Designing a nanobody against a Fusobacterium DUF2577 protein

On the DUF2577 domain-containing protein from Fusobacterium, our nanobody covers a surface built mostly of strands, with a little help from loops. Hydrophobic side chains lie there among glutamates, lysines and small polar residues.

Target sequence: MKLKQLLMDEGKNIVSMIIESKEMTYSSSNISKIDLIPVGVGNYTLVLNEVVFDFTDEEVEKDGNLKNGVYYFDLGKAKIEVVLR

Starting nanobody: QVQLVESGGGSVQAGGSLRLSCAASGQTFSILVMGWFRQAPGKEREGVAALRIYLGSTYYADSVKGRFTVSLDNAKNTVYLQMNSLKPEDTALYYCAANSENATHVLDVSSYDYWGQGTQVTVSA

This is the structural model for those sequences.
Amino acid sequence: MKLKQLLMDEGKNIVSMIIESKEMTYSSSNISKIDLIPVGVGNYTLVLNEVVFDFTDEEVEKDGNLKNGVYYFDLGKAKIEVVLR
Amino acid sequence: QVQLVESGGGSVQAGGSLRLSCAASGQTFSILVMGWFRQAPGKEREGVAALRIYLGSTYYADSVKGRFTVSLDNAKNTVYLQMNSLKPEDTALYYCAANSENATHVLDVSSYDYWGQGTQVTVSA
């Protein structure tokens, strides 16, 4: 499943999420808001609780891995793990 | 729900090596992060190394970087700590820890709910 599809279609079912990059790590098990918003051509903004992350089309179109109900993605600049209910 | 059992501790001379193992059992599919901690007599328990299970990211305390390596054997639900170039200052009771939620600071004791009983490592001068 592509990251874009997971966030748009399964957003309400996300129990926890972590975004890890060289510069920062954000982790939450208390998801109050999650939205993936197109911004111009070729870009997306992810709103996760009160934090904002920017991604390209190429990054959100990446396929993830699924094991034991855990989705995980390597976007190059960041890694993302998503746990569904 | 998750039980952790450490093994591989012992006594070694300075400069030597040991490999610690942590076998996880129970609801192991729920574990997202595992770490190694240590506690010397009269000191606070401190983070040594950690690994995010699915992301594969590894973390090390500055005092062990370049000497210790954390790794995972998914087939056996086992995390290892390879300890090379051991120093007397590494003498401690080593604990394996795990959590079903990831955390920003994986070398903090507060990030872990499940703990093993510990295995002793003693490094002689």

The structures and changes in binding described here are computed predictions, and none has been measured. Residues are numbered sequentially along each chain, without an antibody scheme, and CDR1, CDR2 and CDR3 are the nanobody's binding loops. Each mutant is made from and compared with the current lead, initially the starting design.

What does F29L+L55Y do, in CDR1 and CDR2? The mutant ranks far worse. In the lead, binder Phe29 rests against target Asn68, while binder Leu55 lies against target Lys79 and Glu81, with a backbone hydrogen bond to that lysine. Tyrosine may crowd this spot, but the mutant cannot be placed reliably, so its contacts are unknown.

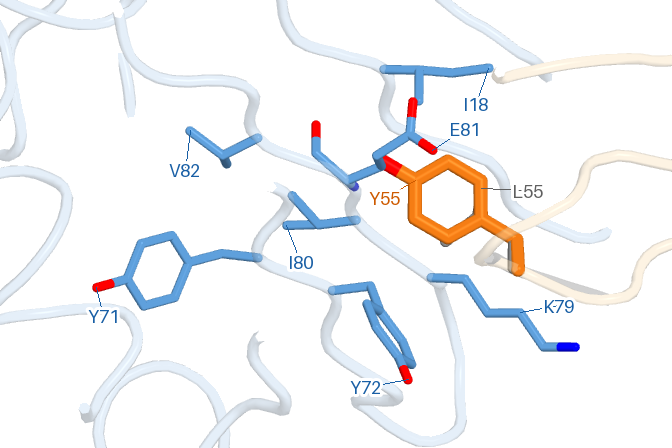
L55Y near target Lys79 and Glu81, with the old side chain gray, the new one orange and target residues blue. Throughout, dashed lines are the polar contacts of just the one model drawn; the discussion ignores those that don't recur across predictions.

How does L55I+Y59E+T104Q fare, across CDR2 and CDR3? It is expected to be a much weaker binder. Binder Tyr59 originally hydrogen bonds to target Glu20, and binder Thr104 touches target Thr25. The new glutamate might repel Glu20, though no dependable model shows this.

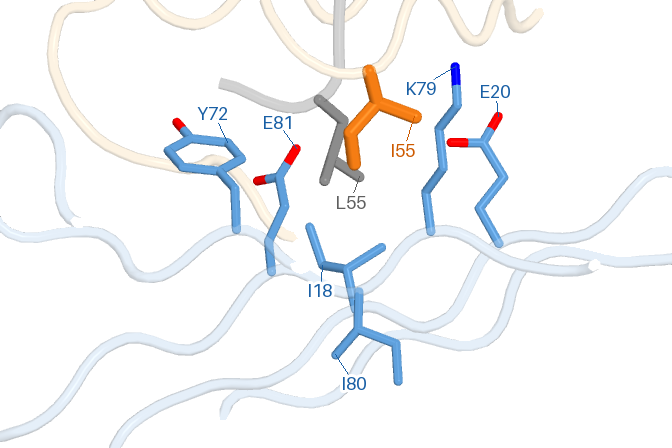
L55I beside target Ile18, Lys79 and Glu81.

What about S57N+E101R+N102H, in the same loops? These swaps are predicted to be strongly deleterious. Each replaces a hydrogen bonding residue: binder Ser57 pairs with target Glu20, binder Glu101 with target Ser29, and binder Asn102 with target Glu81. The new arrangement is uncertain, but larger side chains could misalign these bonds.

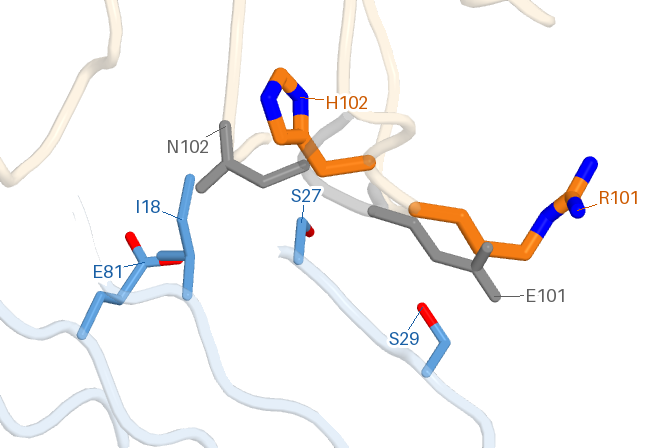
N102H and E101R with target Ser27, Ser29 and Glu81.

Where does F29V+S57Y land, removing a ring from CDR1 and adding one to CDR2? It ranks far worse than the current lead. Tyrosine keeps a hydroxyl but holds it much farther out than binder Ser57 does, perhaps overshooting target Glu20. Without a trustworthy pose, that remains an inference.

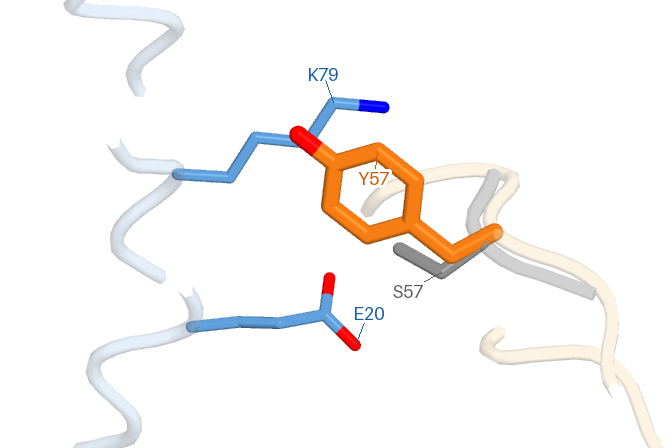
S57Y near target Glu20 and Lys79.

What follows from R52K+Y54F, both in CDR2? Predicted binding falls sharply. Binder Arg52 forms a salt bridge with target Glu20 and leans on target Ile18. Binder Tyr54 nestles against the target's Lys67, Val70 and Tyr72 and hydrogen bonds to its Asn68. The mutant's contacts are unresolved, but lysine lacks arginine's flat, branched tip and phenylalanine lacks the hydroxyl, so keeping a charge and a ring may not suffice.

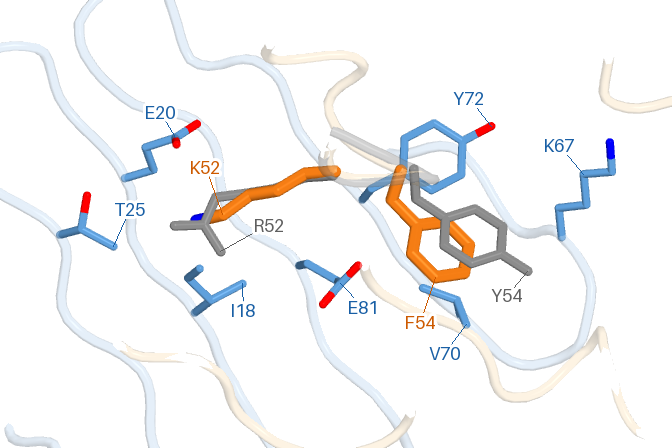
Y54F and R52K among target Ile18, Glu20, Val70 and Tyr72.

Does R52T+S57N+T104H, in CDR2 and CDR3, help or hurt? The mutant ranks much worse. Threonine is short and uncharged, so it cannot reproduce the salt bridge from binder Arg52 to target Glu20. That is a plausible cause, although the complex is poorly defined and the other swaps may contribute.

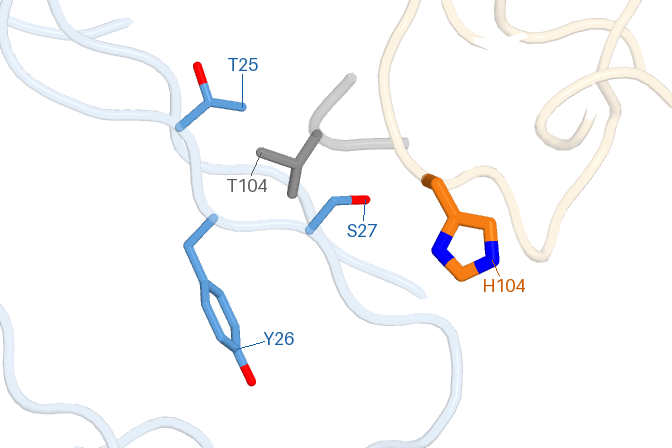
T104H alongside target Thr25, Tyr26 and Ser27.

How about L55W+N102I+A103Q, also in CDR2 and CDR3? A far weaker binder is expected. Besides bonding to target Glu81, binder Asn102 touches target Ile18 and makes a backbone hydrogen bond to target Ser27, while binder Ala103 only grazes the latter two. No clear pose emerges, but isoleucine's side chain cannot hydrogen bond, and tryptophan may be too bulky.

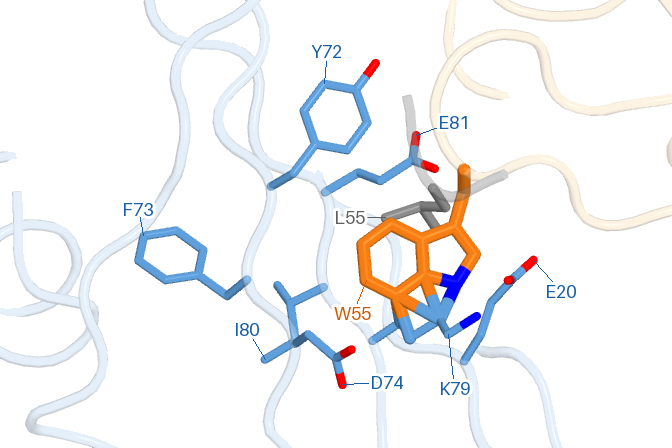
L55W near target Tyr72, Lys79 and Glu81.

What happens with L32I+R52Q+N102I, one swap in each loop? The combination is predicted to be highly deleterious. In the lead, binder Leu32 sits against target Glu81 and Val83. Where its replacement would sit is unclear, and the accompanying swaps remove the charge facing target Glu20 and the amide facing target Glu81, which may matter more.

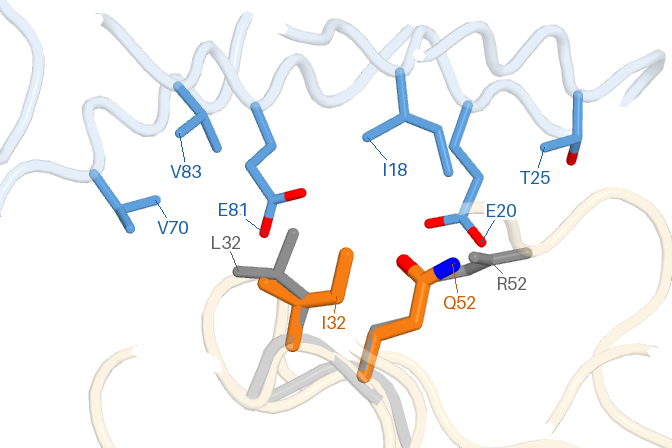
L32I and R52Q with target Glu20, Glu81 and Val83.

How does L55Y+E101S compare, in CDR2 and CDR3? It ranks far worse. Serine may be too short to reach target Ser29 as binder Glu101 does, though the new contacts cannot be read. Tyrosine at binder position 55 has now fared badly with different partners, hinting at a poor fit beside target Lys79.

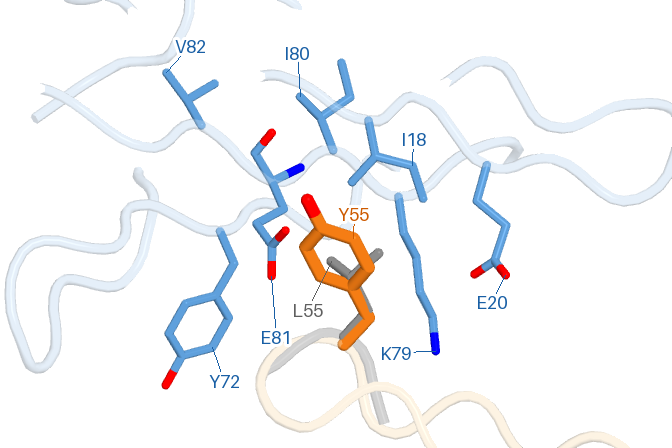
L55Y beside target Tyr72, Lys79 and Glu81.

And S57G+E101N, which shortens a side chain in each of those loops? This mutant is expected to bind much more weakly. Glycine has no hydroxyl to offer target Glu20 and may loosen CDR2. With the placement in doubt, whether binder Asn101 still meets target Ser29 is unknown.

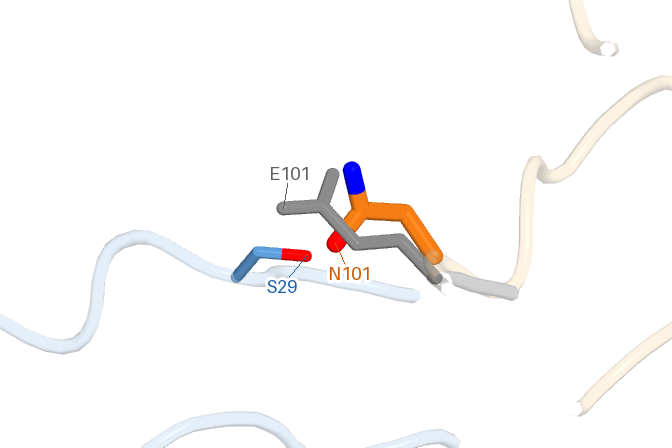
E101N next to target Ser29.

What comes of F29T+Y59K, in CDR1 and CDR2? The mutant ranks better and becomes the current lead. Binder Thr29 touches target Asn68 as phenylalanine did, and a small polar residue may suit that polar neighbor. Binder Lys59 gives up the hydrogen bond to target Glu20 and finds no lasting contact, though its charge might complement the nearby acid. The contacts alone do not explain the gain, and neither swap is tested separately.

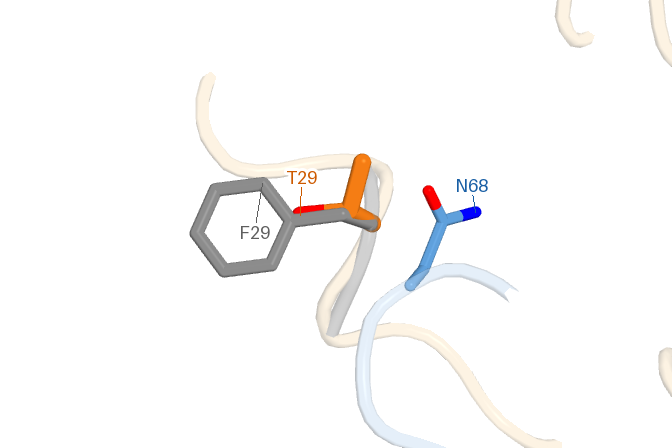
F29T next to target Asn68.

Where does T29D+Y54T+S57P take those same loops? It ranks far worse than the new lead. Threonine is unlikely to cover target Lys67, Val70 and Tyr72 as binder Tyr54 does, and proline cannot donate a hydrogen bond to target Glu20. The model is too uncertain to show how aspartate meets target Asn68.

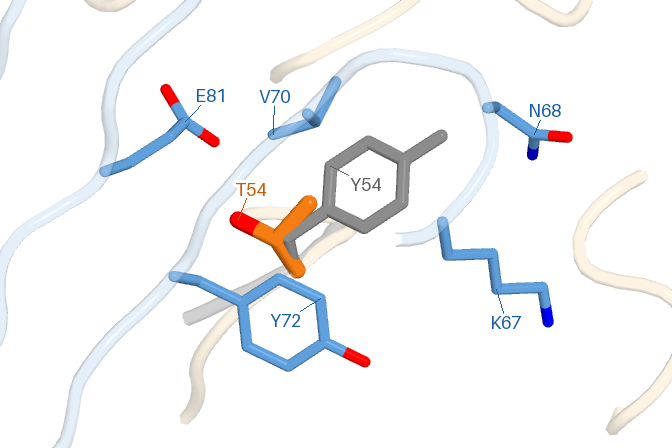
Y54T among target Lys67, Asn68, Val70 and Tyr72.

What is the effect of T29S+Y54F+T104F, spread over all three loops? It is predicted to be strongly deleterious. Binder position 54 loses its hydroxyl, possibly costing the bond to target Asn68, and a large ring replaces the threonine beside target Thr25. No reliable structure distinguishes these explanations.

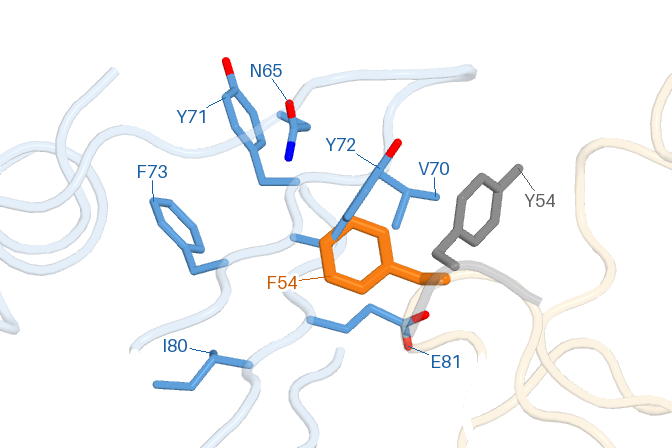
Y54F near target Val70, Tyr72 and Glu81.

How does R52Y+S57P+N102K turn out, in CDR2 and CDR3? Expected binding is much weaker. Target Glu20 loses both the arginine's charge and the serine's hydroxyl. Binder Lys102 could in principle pair with target Glu81, but it may be too long, and no credible pose supports that pairing.

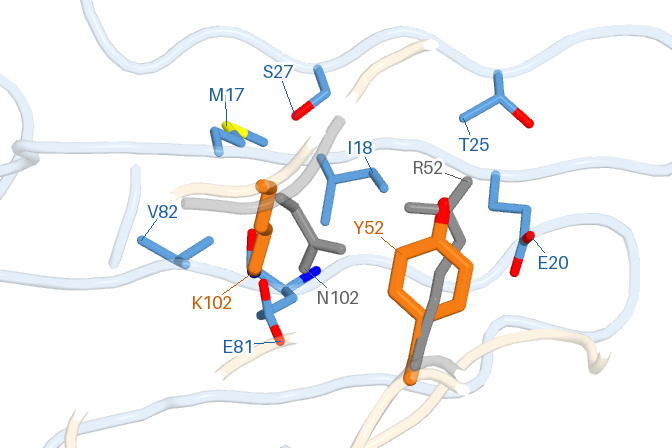
N102K and R52Y with target Ile18, Glu20 and Glu81.

What does T29S+E101P+A103P bring to CDR1 and CDR3? It is predicted to be beneficial, and all three swaps join the current lead. Binder Ser29 stays against target Asn68. Binder Pro101 still touches the target's Ser29, without glutamate's hydrogen bond, and binder Pro103 only brushes target Ile18 and Ser27, as alanine did. Elsewhere, binder Leu32 gains contact with target Val70. Proline restricts the backbone, so the pair may steady binder Asn102 between them, although no swap can be credited alone.

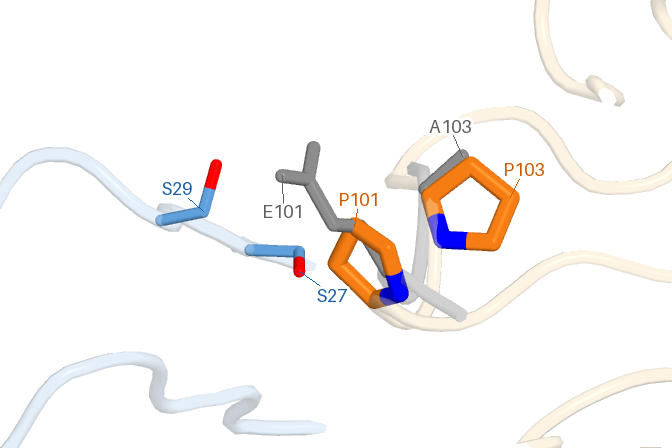
E101P and A103P beside target Ser27 and Ser29.

How does L32N+S57N+P103Q do, with every loop altered? It ranks much worse. Binder Leu32 now lies against target Val70 and Glu81, and polar asparagine is probably a poor partner for the valine. The mutant has no well-defined pose, so a disturbed bond to target Glu20 or a looser CDR3 is also possible.

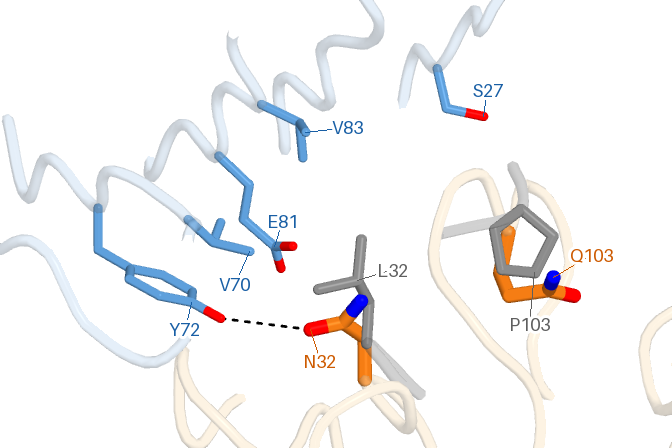
L32N and P103Q with target Ser27, Val70 and Glu81.

What about Y54F+S57Y+T104L, in CDR2 and CDR3? The mutant is expected to be a far weaker binder. In the current lead, binder Thr104 touches target Thr25 and also hydrogen bonds to the backbone of target Ser27. Each swap removes or relocates a hydroxyl, suggesting lost hydrogen bonds, although the new contacts are undetermined.

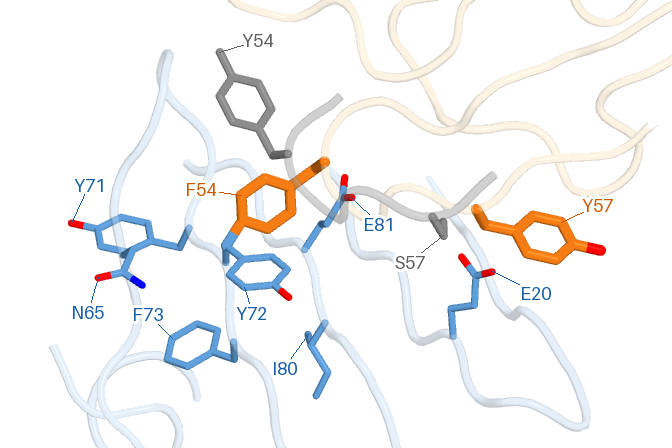
Y54F and S57Y near target Glu20, Tyr72 and Glu81.

Does L55Y+N102S+P103N, in those same loops, raise or lower the ranking? It ranks far worse. Binder Leu55 now fits against target Ile18 as well as Lys79 and Glu81, perhaps leaving little room for tyrosine. Serine may also fall short of target Glu81, but there is no firm pose to check either idea.

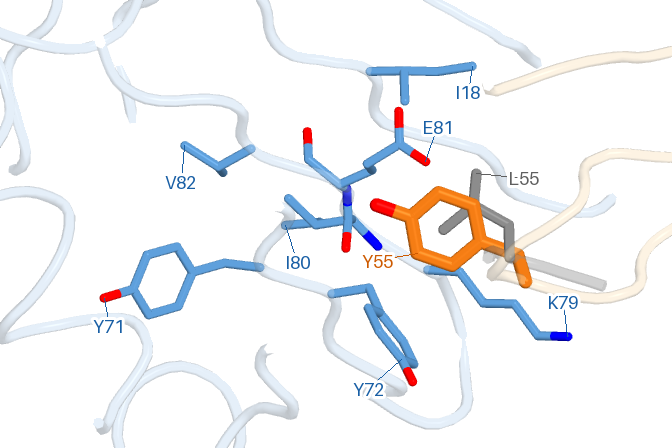
L55Y among target Ile18, Lys79 and Glu81.

What results from L32D+T104F, in CDR1 and CDR3? The pair is predicted to be severely deleterious. Aspartate would put a negative charge where leucine meets target Val70 and Glu81, and phenylalanine has no hydroxyl for the backbone of target Ser27. Either could explain the loss, though the mutant's position is unsettled.

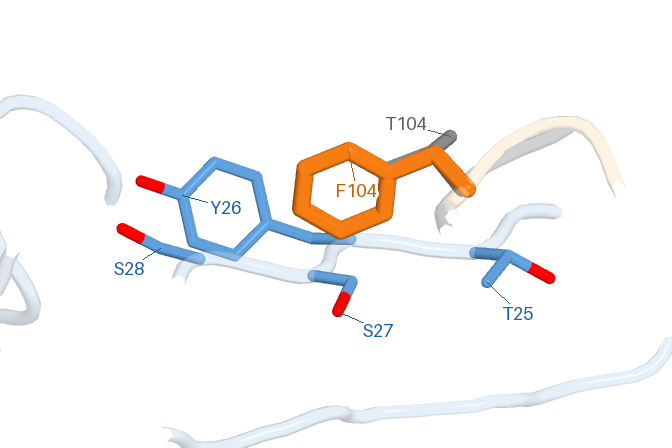
T104F alongside target Thr25, Tyr26 and Ser27.

The best design overall carries F29S+Y59K+E101P+A103P relative to the start. It ranks better than the starting nanobody, and its interface is predicted with confidence.

Final nanobody: QVQLVESGGGSVQAGGSLRLSCAASGQTSSILVMGWFRQAPGKEREGVAALRIYLGSTKYADSVKGRFTVSLDNAKNTVYLQMNSLKPEDTALYYCAANSPNPTHVLDVSSYDYWGQGTQVTVSA

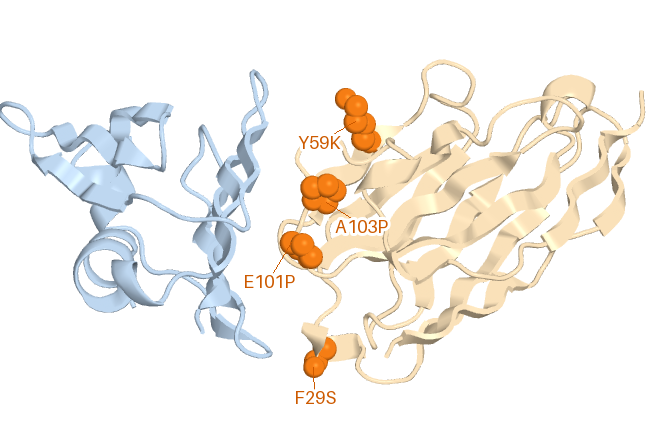
The whole final complex, with the target pale blue, the binder pale orange and side chains that differ from the start as orange spheres.

The predictions favor a binder that preserves the core CDR2 contacts: arginine at 52 and serine at 57 for target Glu20, tyrosine at 54 for the patch around target Val70, and leucine at 55 against target Ile18, Lys79 and Glu81. They also favor hydrophobic binder Leu32 beside target Val70, the amide of binder Asn102 facing target Glu81, and the small hydroxyl-bearing binder Thr104 by target Thr25 and Ser27. Every mutant altering any of these ranks far worse, although swaps always come in groups, so each position's importance is inferred.

The room for change appears to lie around that core, where the favored combination has a small polar residue at binder position 29, lysine at 59, and prolines at 101 and 103. The predictions argue against bulky rings at binder positions 55, 57 and 104, against new acids near target Glu20 or Glu81, and against assuming that a similar side chain can stand in for binder Arg52 or Tyr54.